Designing a minibinder against a Tautonia B12 binding domain protein

A lysine on one of the target's helices sits at the heart of this site, flanked by other charged residues and, farther along the helix, an exposed leucine. The target is a B12 binding domain protein from Tautonia, and the binder is an 86-residue miniprotein. All structures and binding outcomes here are predictions from a modeled interface, not measurements.

Target sequence: MSPVEAQPPLHLSYFDRLLQLDRHGAIKLVERFLLDREGDVAALYAEVLVPALVHTGQQWQEDRISVAHEHYISEVTRDLILRHGPRLWASPEAVHSTAVACCAPNERHVLGLLMAADILRAAGLDVHLLGEGAPPESVGDFVAEVDADVLALSVSLPEHVDDASALIEGARARRPSLLVVAGGRGLAELPDPAARVGADYVTNDLRDLHRELPRLLKRPSPGSSRRDRPPQPS

Starting binder: DPLEEVYERITDPELKEYYKKFLEKMAGKGDLVLIDDAIEAAKEADDADPEYPLGVDELLEKKFKEEGDIVSKEELKKYFKKLFGI

Backbone model:
């Protein structure tokens, strides 16, 4: 068996195919992955797409690829997220909880957030996706307006952690019962990242989010009482 | 037809095109089919993309070949729904 058959990581193969402008090959890699994993889109996100985007960002930061390469890879990846993501939440579930999802202030990389939104929808949440660029005060106002149960925040760069913390603090001031989940590479190297940013849960693996979210929605927090109360007499 | 029901549920355009070719090769067969015919149909559906085959024939062989020579379209439908995540 050659080292080639012992396999480079799939996210690097995906990146390499797109760097060579082989869009069809990248699409087929994703489809073969999904066949091998019986349609597990969360695994696709965690094992291929997220690592490929992280690698792309590192290559761009090191001047090994151009901004045009980064944009191209990002746009093909966006297309695949939009194509396959709905398979995660195609099963009808009663939606009794609301989420707001946004990037930390000054973040430009929304694709991780799009994938996290698909995971939230799979868990039965009605997701209001604000994307990038929403001012922190507006996020807090919106969280209050829609009575959000969950805030999902993507933090891609370590220098944005203080701004992310301030955003979270402001949102909690408007909605004290808010469950805050956060992720992104900006949190990966922090000791105790949940405490550092003020989140209830931090993960950089979307499969962990997918697995843990039902438990997080049941944990006691201020105002989490949807199924805790006995029926009132009429 | 159970196999046509699978086609209707596939949303991935590339997988749908692949399966359409498979389905054409399986046309006209009754409720019970030879597993070798299904394997051959799946292999022939990859002929349009020899560089990037999906390899469904290998998956069918692994799943069904040791179970006998014949498989029902209902069993194939059940397996494809699991395989395609639909």
């Amino acid at each position: 068996m050659s080292p080639v058959e012992a396999q480079p990581p799939l996210h690097l193969s995906y990146f390499d195919r797109l760097l060579q402008l082989d869009r069809h090959g990248a699409i087929k890699l994703v489809e073969r992955f999904l066949l091998d994993r019986e349609g597990d889109v969360a695994a696709l996100y965690a094992e291929v797409l997220v690592p490929a985007l992280v690698h792309t960002g590192q290559q761009w930061q090191e001047d090994r690829i151009s901004v045009a390469h980064e944009h191209y890879i990002s746009e093909v990846t966006r297309d695949l997220i939009l194509r396959h993501g709905p398979r995660l939440w195609a099963s009808p579930e009663a939606v009794h909880s609301t989420a707001v999802a946004c990037c930390a202030p000054n973040e430009r990389h929304v694709l991780g957030l799009l994938m996290a939104a698909d995971i939230l929808r799979a868990a039965g949440l009605d997701v209001h996706l604000l994307g990038e660029g929403a001012p922190p005060e507006s996020v807090g106002d919106f969280v209050a307006e829609v009575d959000a149960d969950v805030l999902a925040l993507s933090v891609s760069l370590p220098e944005h952690v203080d701004d992310a913390s301030a955003l979270i603090e402001g949102a909690r001031a408007r909605r004290p019962s808010l469950l805050v989940v956060a992720g992104g590479r900006g949190l990966a190297e922090l000791p105790d990242p949940a405490a550092r940013v003020g989140a209830d849960y931090v993960t950089n693996d979307l499969r962990d989010l997918h697995r843990e979210l039902p438990r997080l929605l049941k944990r006691p927090s201020p105002g989490s009482s949807r199924r805790d109360r006995p029926p009132q007499p009429s | 037809d159970p196999l046509e029901e699978v086609y209707e549920r596939i949303t991935d355009p590339e997988l749908k095109e692949y399966y359409k070719k498979f389905l054409e090769k399986m046309a006209g067969k009754g409720d019970l089919v030879l597993i070798d015919d299904a394997i051959e149909a799946a292999k022939e559906a990859d002929d349009a993309d020899p560089e990037y085959p999906l390899g469904v024939d290998e998956l069918l062989e692994k799943k069904f070949k040791e179970e006998g020579d014949i498989v029902s379209k209902e069993e194939l439908k059940k397996y494809f729904k699991k395989l395609f995540g639909i």

That lysine is target Lys28. At the start, it pairs with binder Asp49 and lies against binder Tyr52 and Leu54, all in a loop. The binder's last helix meets the exposed leucine, target Leu35.

1. We begin with L34D, in the binder's first strand, where Leu34 has no lasting contact with the target. This variant is predicted to outperform the starting design. The aspartate makes no lasting contact either, and binder Glu51 comes near the like-charged target Asp22, so the contacts do not explain the gain. We keep L34D.

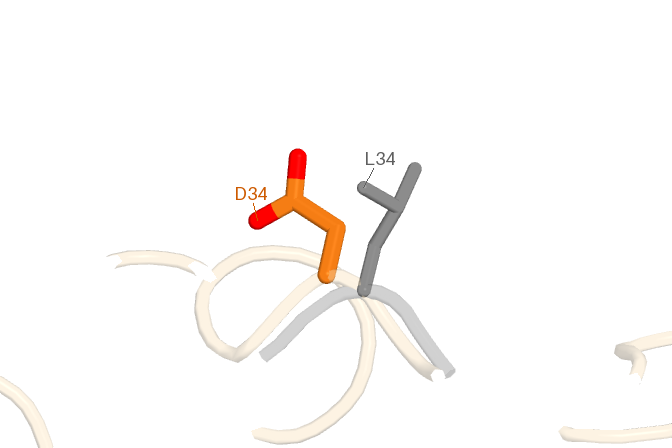
L34D, with no target residue near enough to draw; close-ups show the old side chain in gray, the new in orange and target residues in blue. Here and below, any dashes link polar atoms that lie close in one sampled model; the discussion ignores those that don't recur across predictions.

2. Y52E replaces the loop tyrosine that rests against target Arg17, Asp22, Gly25 and Lys28 and hydrogen-bonds to Asp22. The predicted effect on binding, judged against the best design so far, is a reduction. The glutamate forms salt bridges with target Arg17 and Arg32 and still touches Lys28, but it brings negative charge close to Asp22. The new ion pairs apparently cannot repay the loss of the ring and its hydroxyl. Tyr52 stays.

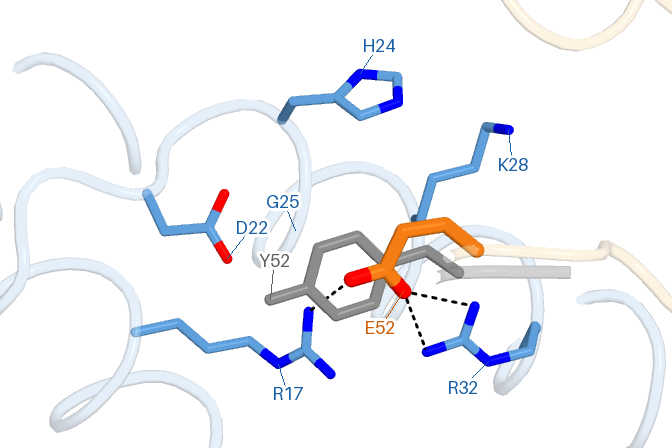
Y52E, with target Arg17, Asp22, His24, Gly25, Lys28 and Arg32.

3. L83Q alters a leucine in the binder's last helix that leans on target Leu35. It is predicted to leave binding about unchanged. The glutamine hydrogen-bonds to the backbone of Leu35, while salt bridges from binder Asp12 to target Arg83 and from binder Lys82 to target Glu38 disappear. Gains and losses may roughly cancel, and we retain the leucine.

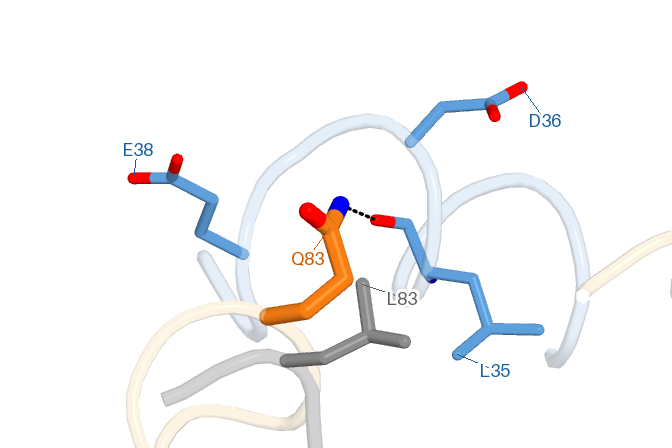
L83Q, with target Leu35, Asp36 and Glu38.

4. E14N takes us to the binder's second helix, where Glu14 lies against target Ile27. Our model suggests that this edit hinders recognition of the target. The asparagine touches and hydrogen-bonds to target Glu31 instead. Perhaps the shorter side chain gives up more at Ile27 than that bond returns. Glu14 remains.

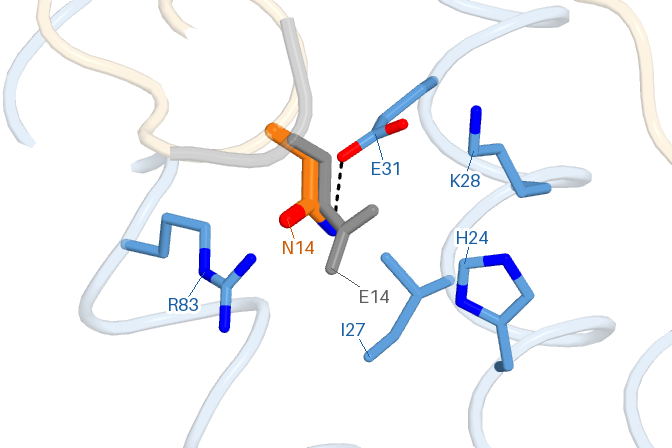
E14N, with target His24, Ile27, Lys28, Glu31 and Arg83.

5. Back in the last helix, K82H replaces a lysine that contacts target Glu38 and forms a salt bridge with it. Introducing the edit is expected to raise binding. The bridge goes, but backbone hydrogen bonds appear from binder His82 to target Arg87 and from binder Pro53 to target Arg32. Binder Glu51 also leaves the vicinity of target Asp22. A better seating of the whole binder may outweigh an exposed ion pair. K82H joins L34D.

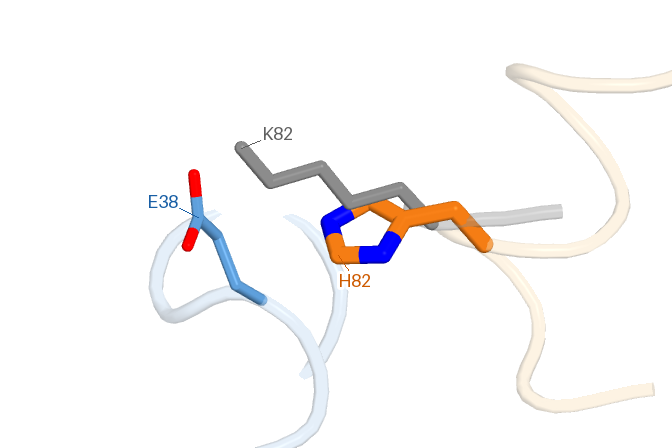
K82H, with target Glu38.

6. L15Y enlarges a second-helix leucine that only grazes target Glu31. With this edit, the complex is predicted to form far less readily. The model cannot place the binder reliably, so there are no new contacts to explain the drop. We continue with Leu15.

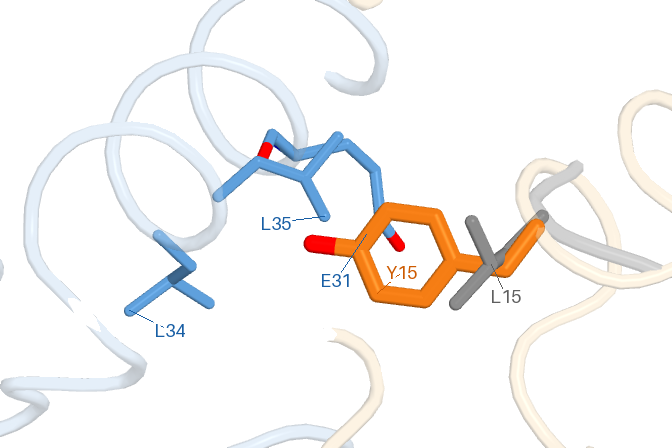
L15Y laid onto the earlier design's pose, with target Glu31, Leu34 and Leu35.

7. Y52W puts a larger ring in place of the tyrosine that covers target Arg17, Asp22, Gly25 and Lys28. This variant is predicted to fall far short of the best design so far, and no dependable binding arrangement emerges. Tryptophan lacks the hydroxyl that bonds to Asp22, and it may also fit poorly against the helix at Gly25. The edit is dropped.

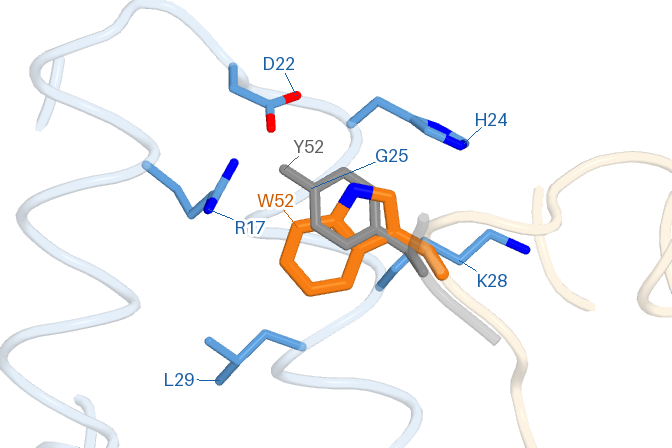
Y52W, with target Arg17, Asp22, His24, Gly25, Lys28 and Leu29.

8. Y52F keeps the ring that lies on this same patch and removes only its hydroxyl. The computed effect on binding is a large reduction, and the binder's placement is again uncertain. Since glutamate, tryptophan and phenylalanine all lose ground, the hydrogen bond to target Asp22 looks important. We keep the tyrosine.

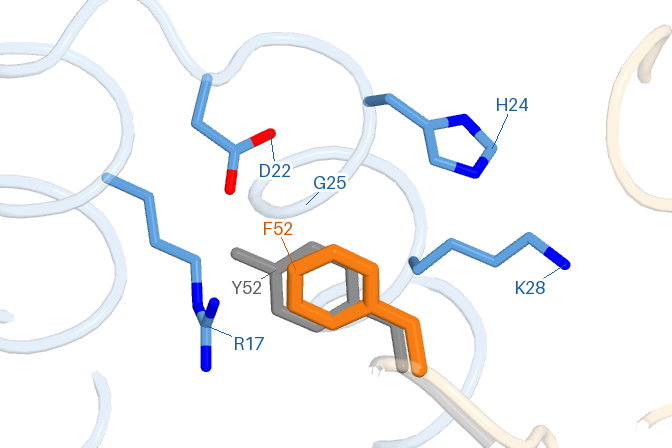
Y52F, with target Arg17, Asp22, His24, Gly25 and Lys28.

9. D12N neutralizes a binder loop aspartate that touches and ion-pairs with target Arg83 but sits near the like-charged target Glu31. Against the best design so far, it is predicted to give a better binder. The asparagine hydrogen-bonds to both residues and stays against Arg83, and binder Tyr52 gains contact with target His24. Relief of the repulsion from Glu31 is a likely reason. D12N is carried forward.

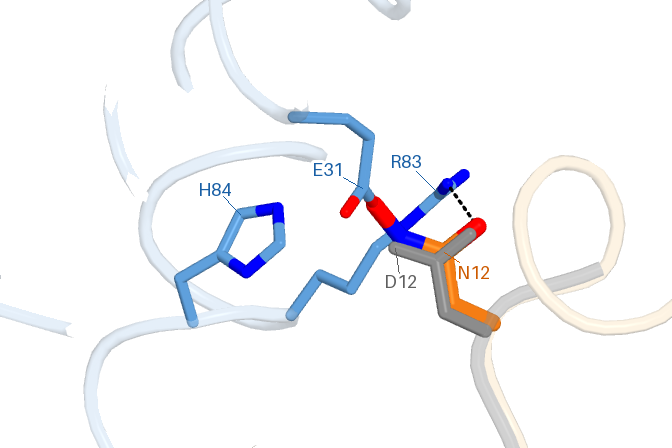
D12N, with target Glu31, Arg83 and His84.

10. F84D exchanges the last helix's phenylalanine, which rests on target Leu35, for a small acid. Our model suggests that this severely hinders recognition, and it finds no trustworthy pose. Replacing a nonpolar ring with a charge probably leaves Leu35 poorly covered, and it could also unsettle the binder's own fold. Phe84 stays.

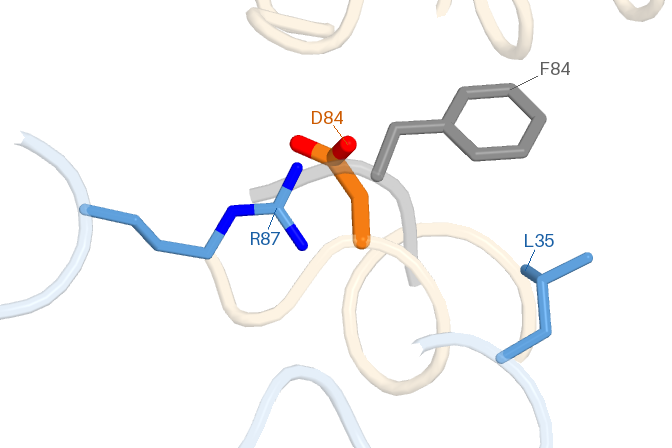
F84D, with target Leu35 and Arg87.

11. L15Y returns, now alongside binder Asn12, with Leu15 still just brushing target Glu31. Introducing it is expected to lower binding sharply. The tyrosine hydrogen-bonds to the side chain and backbone of Glu31 and lies against that residue and target Leu35. However, binder Asn12 loses its hold on target Arg83, and binder Tyr52 loses target His24. In this setting, the ring seems to make its contacts at the expense of others. We set it aside.

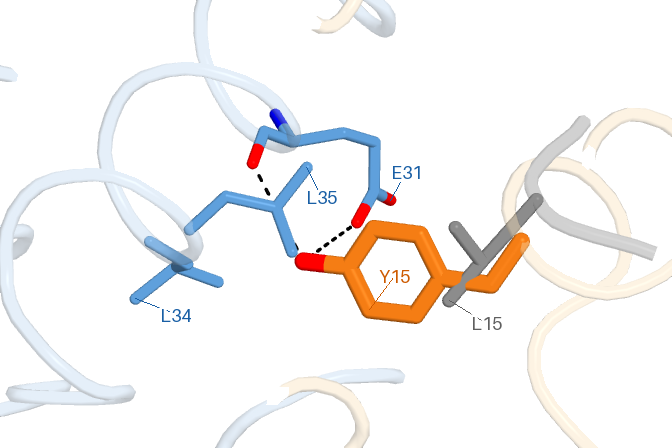
L15Y, with target Glu31, Leu34 and Leu35.

12. D49Y replaces the loop aspartate that hydrogen-bonds to target His24 and forms a salt bridge with target Lys28. The complex is predicted to form much less readily, with no reliable placement of the binder. A bulky, neutral ring cannot supply that salt bridge, which plausibly helps anchor the loop. Asp49 is retained.

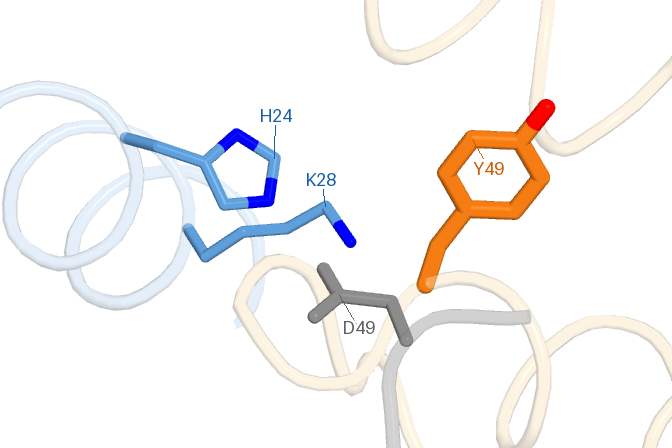
D49Y laid onto the earlier design's pose, with target His24 and Lys28.

13. Next comes N12V+L15Y+K21L. Binder Asn12 hydrogen-bonds to target Glu31 and Arg83, Leu15 skims Glu31, and Lys21, in the second helix, has no lasting target contact. This variant is predicted to outperform the best design so far. Val12 nestles against target Glu31 and His84, while Tyr15 bonds to the backbone of Glu31 and lies against it and target Leu35. Leu21 stays off the interface. Binder Glu14 adds contact with target Lys28 and Glu31, despite sharing the latter's charge. Valine may allow a fit that accommodates the tyrosine, but we cannot credit any one edit. All three go forward.

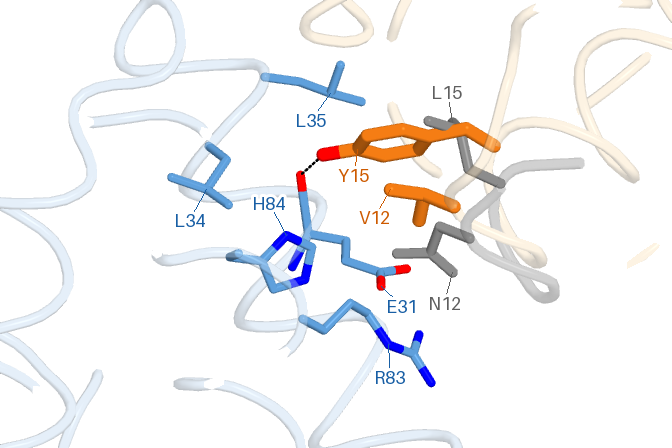
N12V+L15Y, with target Glu31, Leu34, Leu35, Arg83 and His84.

14. In E14Y+D49E+L59W, binder Glu14 starts out against target Ile27, Lys28 and Glu31, with a salt bridge to target Arg83. Binder Asp49 holds target His24 and Lys28, and Leu59, in the fourth helix, touches target Leu35. The predicted effect on binding is a steep reduction, leaving no credible pose. Every side chain grows, so crowding is possible, as is a cost from losing the Arg83 bridge. We cannot separate these causes, and we keep none of the edits.

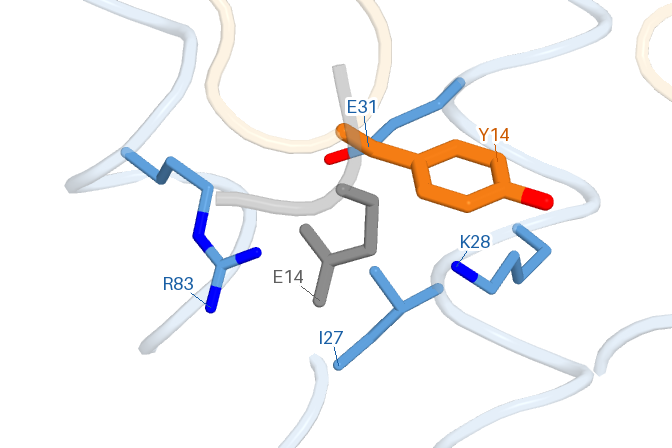
E14Y, with target Ile27, Lys28, Glu31 and Arg83.

15. V12R replaces the loop valine that sits against target Glu31 and His84. It is predicted to leave a far poorer binder than the best design so far, and the pose becomes uncertain. Arginine could in principle pair with Glu31, but it may be too long for this spot and repelled by target Arg83. Val12 stays.

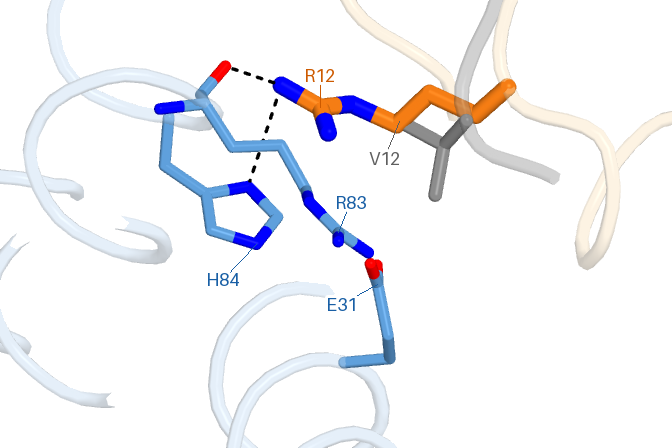
V12R, with target Glu31, Arg83 and His84.

The best design overall is variant 13, which differs from the start by D12V+L15Y+K21L+L34D+K82H. It is predicted to bind far better than the starting design, and its interface is modeled with confidence.

Final binder: DPLEEVYERITVPEYKEYYKLFLEKMAGKGDLVDIDDAIEAAKEADDADPEYPLGVDELLEKKFKEEGDIVSKEELKKYFKHLFGI

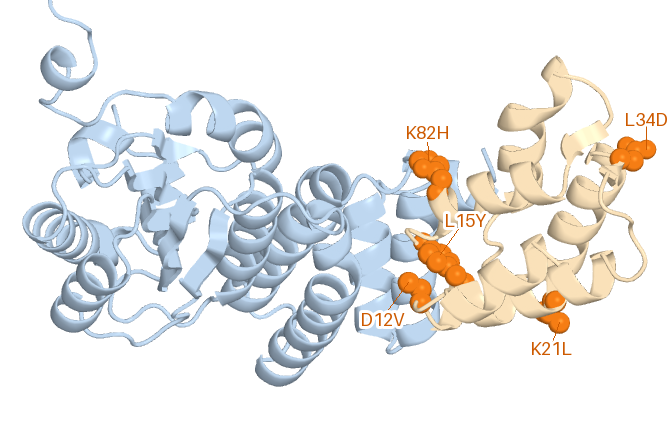
The final complex, with the target in pale blue, the binder in pale orange and side chains that differ from the start as orange spheres.

So what does this target want? Around target Lys28, the predictions favor binder Tyr52, its hydroxyl reaching target Asp22, and a small acid at binder position 49 to engage target His24 and Lys28. Nearby, target Arg32 is held by the backbone of binder Pro53 and Leu54 and by a salt bridge from Glu58. Target Leu35 is covered by binder Tyr15, Leu54, Leu59, Leu83 and Phe84, though position 83 tolerates glutamine. Histidine is favored over lysine at binder position 82, whose backbone meets target Arg87.

Beside target Glu31, the predictions favor a compact, uncharged side chain at binder position 12, with glutamate retained at 14. Tyr15 is favored only in the company of Val12 and Leu21. The predictions argue against the tested replacements for Tyr52, a bulky ring at 49, an acid at 84 and arginine at 12. They also caution that a new hydrogen bond or salt bridge must be weighed against the contacts it displaces.